One methionine stands out on this target. It sits on a helix, it is long, flexible and greasy, and more of the starting binder's side chains met it than met any other residue. The target is a heme binding protein from Gammaproteobacteria, and the sequence shown may be only one domain of it. The binder is a minibinder of 72 residues. Both the complexes and the verdicts on binding described here were computed from models; none was measured in a laboratory.

Target sequence: MSQIDQEKLEELQESLSKLQNSRKTLLLSTVTSEGFPEISYAPYVRNESGQFFIFISELASHTQNIMNTAKASVMFINEESESRNLFARERLIYQCSSIEVDNESDLYHTQLDAMEAEFGNMISMLRTLKDFHLFCLEPERGSYVVGFGKAYDVDPVSGTLIHIDEEKLKQGKG

Starting binder sequence: SRILLRLADELEEAIKNEDYDKAVEVLIEIVAYVNENGYSDRQHYALLKLVHYTIEGGDRSYLDEFRREFAQ

Co-folded model of the target and the binder:
């Protein structure tokens, strides 16, 4: 990879990271048991393995949707005012499987401690309620769109851009 | 409980005044008090609805339900 190509990749990686890390909530797409799409949002933390964790109420419809389908998509998108072209808004999308985290597990406590560090006493309070559930959203496919019509695949575990070049295309073709 | 009814009034006033930092503070205090003093299943559900609808909006009866369930 040339020095210029590497610098461009690093700039794109920084933009992707800024988009995600500047947002403390994710947009959440779920589907009802009848197949109807729903959009919502949730505060989240993301661990070093790339998993997203959301702590959501049994009373919310997205909680039932995730329990029933074990699937969700998440999106981070820039503000309309930050977009030079509204047909090409910067965005990061993951398609995820979902598992409810056992409230007696080490993972449960570790991730809720992280959420408490990020969000404070609201999480401390919600942890005392019986009807809040922690979900692990495991990304399986990732996509990052930046600028005008430039789309990149994202490694769902590392969160890094997959640089497509002639050698990668030859590997994929066999 | 007189304490919980006073706190419910404070929560309602904070929401009316759009003082959301105060509303969160009062809500945390309500939850702490209820957790310390024990509760029935009906009281727990009323508390959960209070937390949920304070944040999300929608159901306007949650405060009155909370008051009824904790007036004893």
């Amino acid at each position: 990879m040339s020095q210029i190509d590497q610098e461009k990749l690093e700039e794109l990686q920084e933009s992707l990271s800024k988009l995600q890390n500047s947002r403390k909530t994710l947009l959440l797409s779920t589907v009802t048991s009848e197949g109807f799409p729903e959009i919502s949002y949730a505060p989240y933390v993301r661990n070093e393995s790339g998993q997203f964790f959301i702590f959501i109420s049994e009373l919310a419809s997205h909680t039932q949707n995730i329990m029933n389908t074990a699937k969700a998509s998440v999106m981070f998108i820039n503000e309309e005012s930050e977009s030079r072209n509204l047909f090409a808004r910067e965005r990061l999308i993951y398609q995820c499987s979902s598992i409810e985290v056992d409230n007696e597990s080490d993972l449960y406590h570790t991730q809720l401690d992280a959420m408490e560090a990020e969000f404070g006493n609201m999480i401390s309070m919600l942890r005392t309620l019986k009807d809040f559930h922690l979900f692990c959203l495991e990304p399986e496919r990732g996509s990052y769109v930046v600028g005008f019509g430039k789309a990149y695949d994202v490694d769902p575990v590392s969160g890094t851009l997959i640089h497509i070049d002639e050698e990668k295309l030859k590997q994929g073709k066999g | 409980s007189r304490i919980l009814l006073r706190l419910a009034d404070e929560l309602e006033e904070a929401i009316k005044n759009e003082d959301y930092d105060k509303a969160v503070e009062v809500l945390i205090e309500i939850v702490a008090y209820v957790n310390e003093n024990g509760y029935s299943d009906r009281q727990h559900y009323a508390l959960l609805k209070l937390v949920h609808y304070t944040i999300e909006g929608g159901d306007r009866s949650y405060l009155d339900e909370f008051r009824r369930e904790f007036a004893q």

The methionine is the target's M125. In the starting model, L27, I28, V31 and V51 of the binder all lay against it. Its helical neighbor M122 met the binder's V24 and I55, and N121 met I28. Further along the target, T128 shared a hydrogen bond with the binder's N35. A loop followed, where L129 and D131 met L48 and K130 met H44. A second loop supplied L59 and A60, which sat against the binder's Y45 and H52. All of these binder residues lie on two helices: those from 24 to 35 on helix 2, and those from 44 to 55 on helix 3. The starting design was the first template, and each candidate was compared with the best design so far.

## Candidate 1: K22R

Relative to the template, K22R was predicted to bind better. Position 22 is on helix 2 of the binder, and neither the old lysine nor the new arginine had a steady contact with the target. Both side chains are positively charged, so the substitution was a mild one. The only change in contacts was a loss, as the binder's L27 no longer rested on M125. The contacts therefore do not explain the predicted gain. K22R was carried forward into the template.

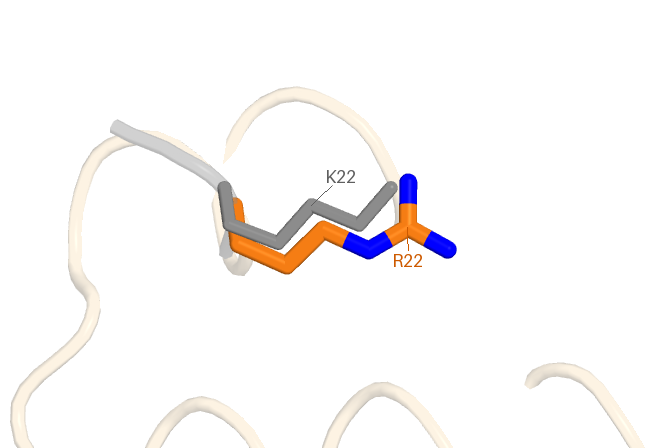
Close-up of K22R, with the old side chain in gray and the new one in orange; no target residue, which would be blue, is close enough to be drawn. Throughout, dashed lines are the polar contacts of just the one model drawn; the text goes by what most predictions agree on, which may be fewer bonds.

## Candidate 2: V26L + I28R

Let's talk about V26L + I28R, a pair on helix 2 that was predicted to hurt binding. Residue 26 had no steady contact with the target before or after. R28 still reached the target's N121 and M125, just as I28 had. Elsewhere, L27 regained M125, and L48 exchanged L129 for L59 and F132. The contact list thus looked no poorer. One possible reason for the result is that arginine brought a positive charge to a spot beside greasy M125, where isoleucine had been at home. The two substitutions were not separated, and the template stayed as it was.

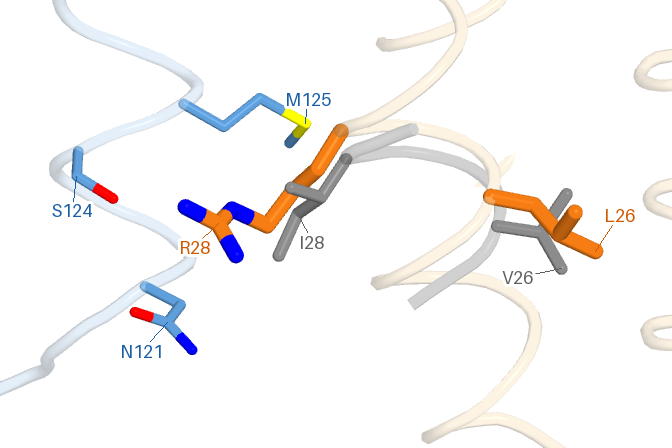
Close-up of V26L + I28R, with the target's N121, S124 and M125.

## Candidate 3: V51I

It is V51I whose consequences for binding are reported here: in the prediction, binding worsened. Position 51 is on helix 3, and in the template its valine lay against the target's L129. Isoleucine is also greasy and only slightly larger, yet it merely grazed M125, L126 and L129. The binder's V31 lost its own contact with L129 as well. Perhaps the space here was too tight for even a little extra bulk. The template kept V51.

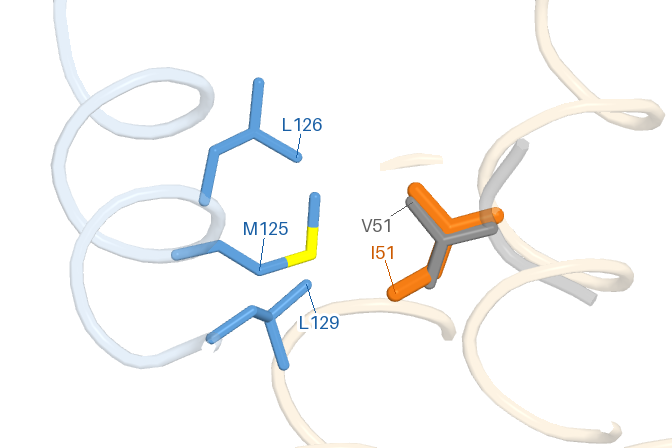
Close-up of V51I, with the target's M125, L126 and L129.

## Candidate 4: V24S

The V24S candidate was predicted to bind the target better. On helix 2, V24 had rested on the target's M122, and the smaller, more polar serine kept that contact. Around it, the binder's I28 gained M122 and V51 gained M125, while V31 lost L129. A plausible reading is that a smaller residue at 24 let its neighbors settle more closely on the two methionines. V24S joined K22R in the template.

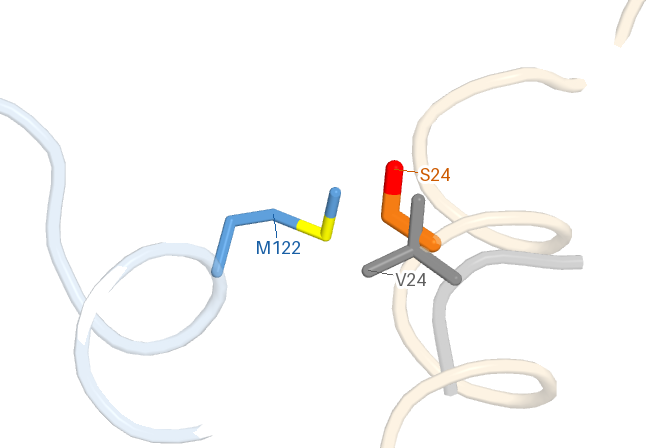
Close-up of V24S, with the target's M122.

## Candidate 5: V31E

With V31E, the binder was predicted to hold the target far less firmly. V31, on helix 2, had lain against the target's M125. With glutamate there, the model no longer settled on a trustworthy arrangement, so no new contacts can be read from it. The likely problem is plain: glutamate is negatively charged, and it replaced a greasy side chain facing a greasy one. The template kept V31.

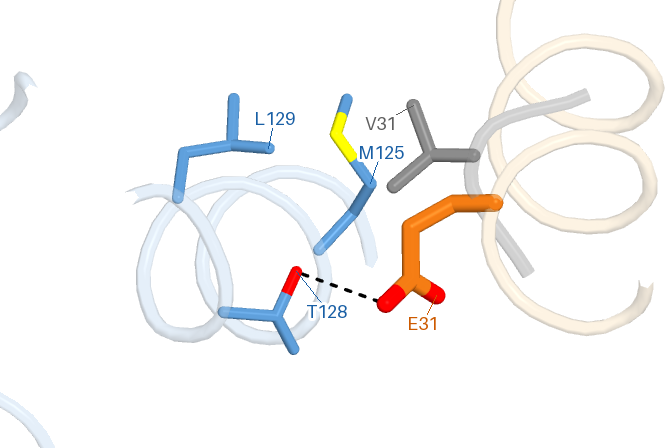
Close-up of V31E, with the target's M125, T128 and L129.

## Candidate 6: H52Y

Relative to the template, H52Y was predicted to bind about the same. On helix 3, H52 had rested on L59 and A60 in one of the target's loops. Tyrosine kept both and added S57, on a strand. Both side chains are aromatic, which may be why the swap was tolerated. The extra contact brought no predicted gain, and H52 remained in the template.

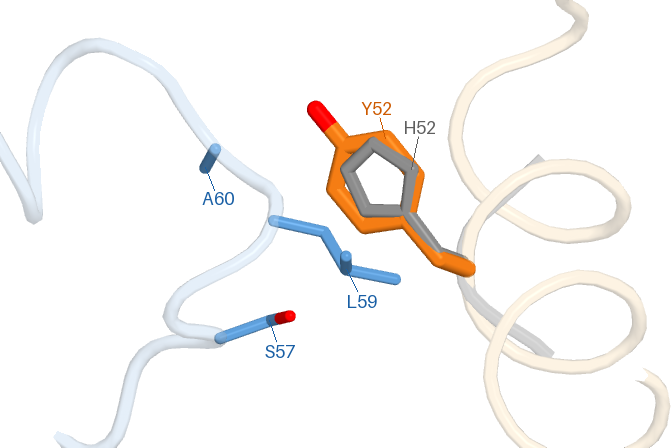
Close-up of H52Y, with the target's S57, L59 and A60.

## Candidate 7: S24Y + V51F

Let's talk about S24Y + V51F, which was predicted to hurt binding badly. In the template, S24 on helix 2 met the target's M122, and V51 on helix 3 met M125 and L129. Both substitutions put a large aromatic ring where a small side chain had been, and the model could no longer place the binder reliably. Crowding is the natural suspicion, but this candidate alone cannot say which ring was to blame. Neither was carried forward.

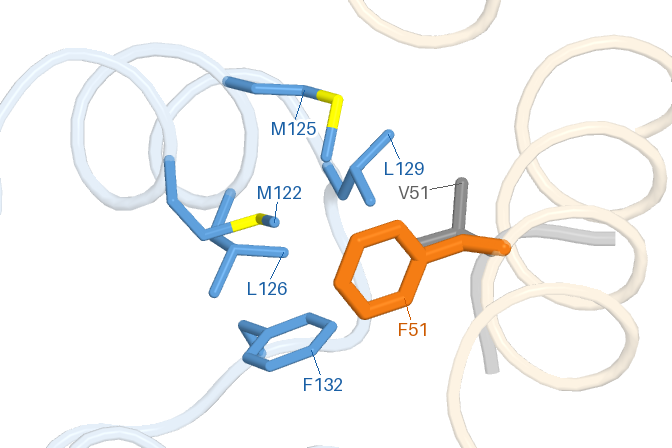
Close-up of V51F from the S24Y + V51F candidate, with the target's M122, M125, L126, L129 and F132.

## Candidate 8: I28R + V31A

It is I28R + V31A whose consequences for binding are reported here: binding was predicted to worsen greatly. Both positions are on helix 2. I28 had been resting on the target's N121, M122 and M125, and V31 on M125. After the change, no dependable arrangement emerged. Arginine introduced charge and alanine removed greasy surface, so together they probably weakened the grip on the methionines. Their shares cannot be divided, and the template kept I28 and V31.

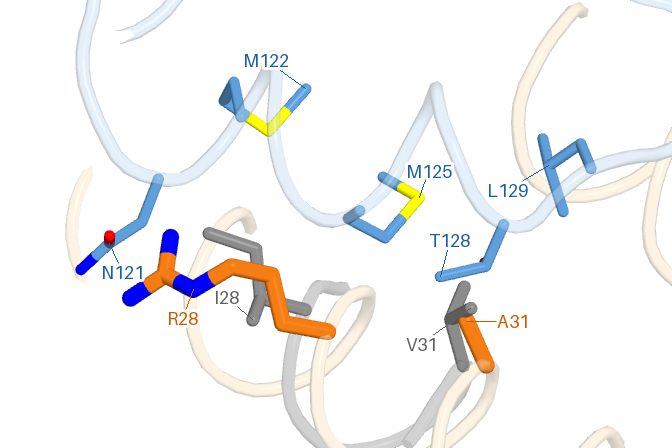
Close-up of I28R + V31A, with the target's N121, M122, M125, T128 and L129.

## Candidate 9: V51F

The V51F candidate was predicted to bind the target far worse. This was the helix 3 half of candidate 7, now tried with S24 in place. V51 had touched the target's M125 and L129; with phenylalanine, the model again found no reliable placement. So V51F was enough to spoil the prediction without any help from S24Y. Excess size is the likeliest reason, in line with the poorer result for V51I. The template kept V51.

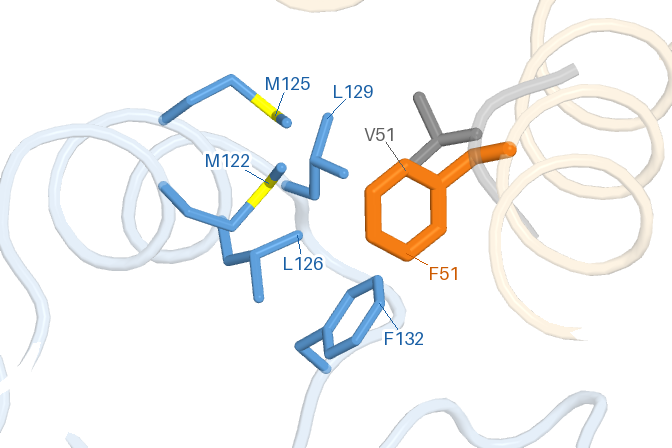
Close-up of V51F, with the target's M122, M125, L126, L129 and F132.

## Candidate 10: L48Q + K49Y

With L48Q + K49Y, the binder was predicted to hold the target more firmly. These neighbors sit on helix 3. L48 had met the target's L129 and D131; Q48 kept D131 but gave up L129. K49 had only brushed L59, whereas Y49 rested squarely on it. Tyrosine's aromatic ring probably suited greasy L59 better than lysine's charged chain did. Still, the two were tested together, so neither can claim the gain. Both entered the template.

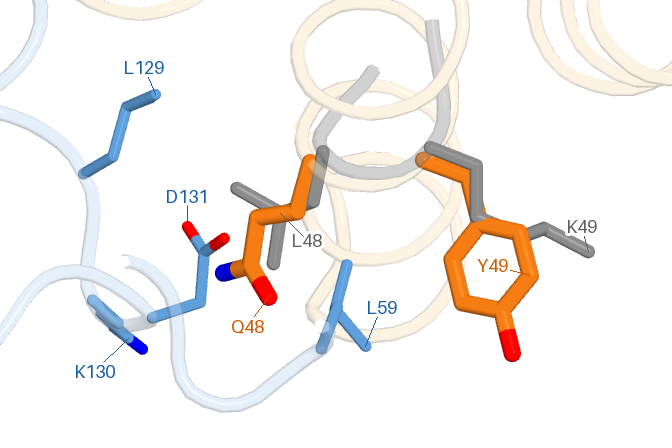
Close-up of L48Q + K49Y, with the target's L59, L129, K130 and D131.

## Candidate 11: Y49M

Relative to the template, Y49M was predicted to bind about the same. Y49, on helix 3, had covered the target's L59, and methionine covered it too. The ring itself may therefore matter less than having a sizable, uncharged side chain there. The template kept Y49.

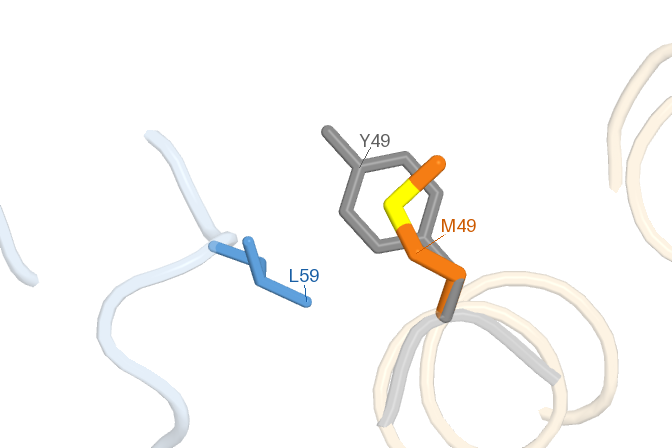
Close-up of Y49M, with the target's L59.

## Candidate 12: L27V + Q48L

Let's talk about L27V + Q48L, which was predicted to hurt binding severely. On helix 2, L27 had lain against the target's M125, and the shorter valine only skimmed it. On helix 3, Q48L restored the original leucine, which met L129 again while keeping D131. The binder's I28 also lost M122. The weaker hold on M125 may have contributed, but the pair was not separated. The template kept L27 and Q48.

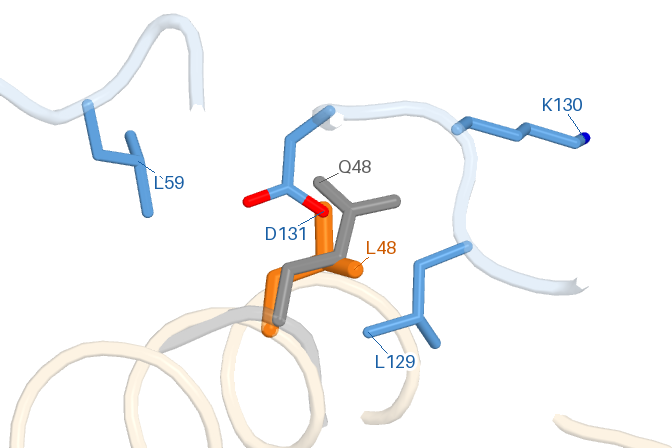
Close-up of Q48L from the L27V + Q48L candidate, with the target's L59, L129, K130 and D131.

## Candidate 13: Y45F + Y49D

It is Y45F + Y49D whose consequences for binding are reported here: binding was predicted to worsen. Both positions are on helix 3. In this template Y45 had no steady contact with the target, and F45 had none either. Y49 had rested on L59, which D49 scarcely reached. A short, negatively charged side chain is a poor partner for leucine, so Y49D is the likelier culprit, though it was not tested alone. The template kept both tyrosines.

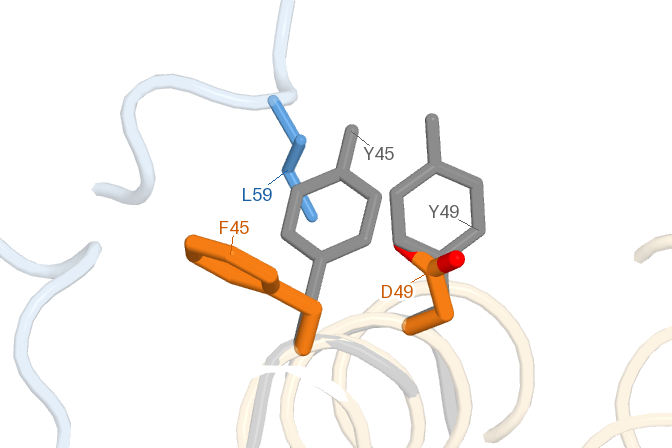
Close-up of Y45F + Y49D, with the target's L59.

## Candidate 14: V31I

The V31I candidate was predicted to bind the target far worse. V31, on helix 2, had met the target's M125, and I31 met both M125 and L129. The binder's L47 gained L129 too, but L27 and V51 lost M125. The slightly larger side chain may have pushed its neighbors off the central methionine. The template kept V31.

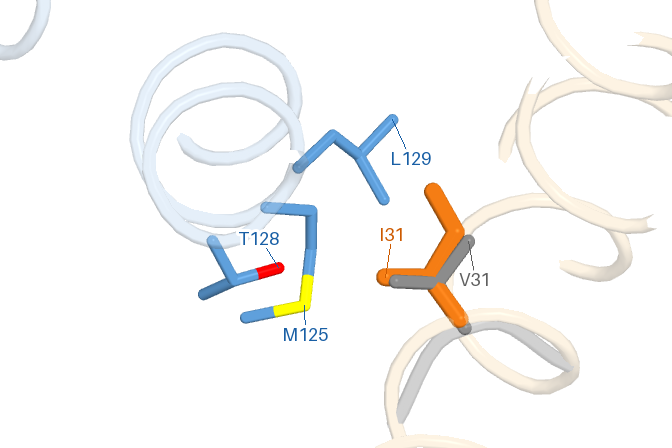
Close-up of V31I, with the target's M125, T128 and L129.

## Candidate 15: H52F + I55L

With H52F + I55L, the binder was predicted to hold the target more firmly. Both positions are on helix 3. F52 kept H52's contacts with the target's L59 and A60 and added S57. I55 had only grazed M122, while L55 rested firmly on it; meanwhile, the binder's I28 let go of M122. More greasy surface against L59 and M122 is a reasonable explanation, but the pair was not split. H52Y had also added S57 without a predicted gain, so that contact alone is a weak argument. Both substitutions were carried forward.

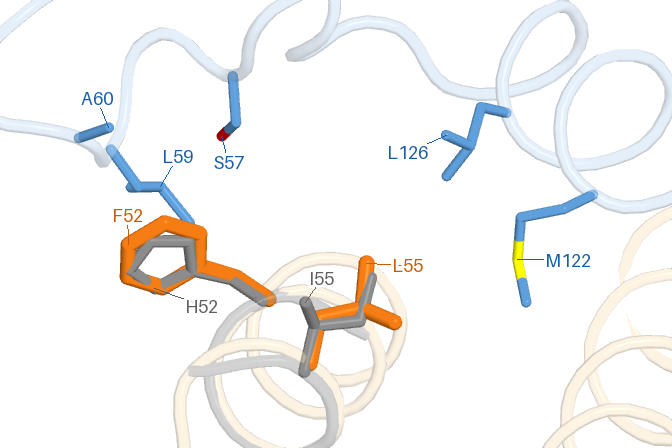
Close-up of H52F + I55L, with the target's S57, L59, A60, M122 and L126.

## The best design

The overall best was this last template, which combined K22R, V24S, L48Q, K49Y, H52F and I55L. It was predicted to bind far better than the starting design, and its modeled interface was a confident one.

Final binder sequence: SRILLRLADELEEAIKNEDYDRASEVLIEIVAYVNENGYSDRQHYALQYLVFYTLEGGDRSYLDEFRREFAQ

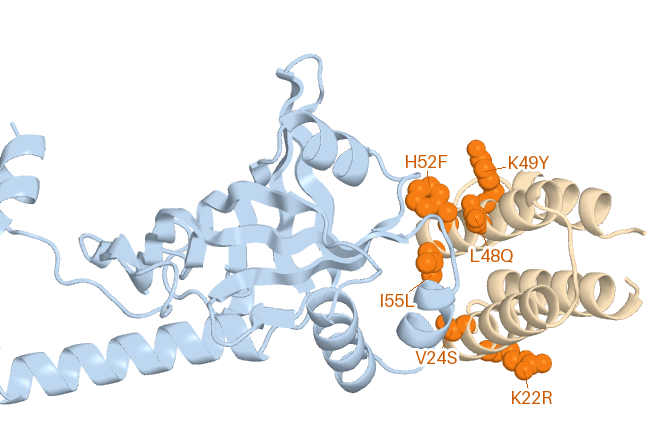
The whole final complex, with the target in pale blue, the binder in pale orange, and the side chains that differ from the start as orange spheres.

## What this target wants from a binder

The predictions favored a greasy, closely fitted surface over the target's M122 and M125. Valine was the best choice tried at binder positions 31 and 51. Isoleucine lowered the prediction at both, as did glutamate at 31 and phenylalanine at 51, each tested alone. Leucine at 27 and isoleucine at 28 also looked worth keeping, though their replacements were only tried in pairs. Serine suited 24, where a small side chain seemed to be enough. Leucine at 55 covered M122 well, but its benefit was never separated from that of F52.

Around the target's L59, the predictions favored a sizable, uncharged side chain at 49, with tyrosine and methionine about equal, and an aromatic one at 52. Q48 kept contact with D131, though its own value remains unclear. N35, which shared a hydrogen bond with T128, was never varied, so leaving it alone is the cautious course. R22 was predicted to help, for reasons the contacts do not show.

What to avoid, on these predictions, is added bulk at 31 or 51 and, with less certainty outside position 31, charge facing the methionines or L59.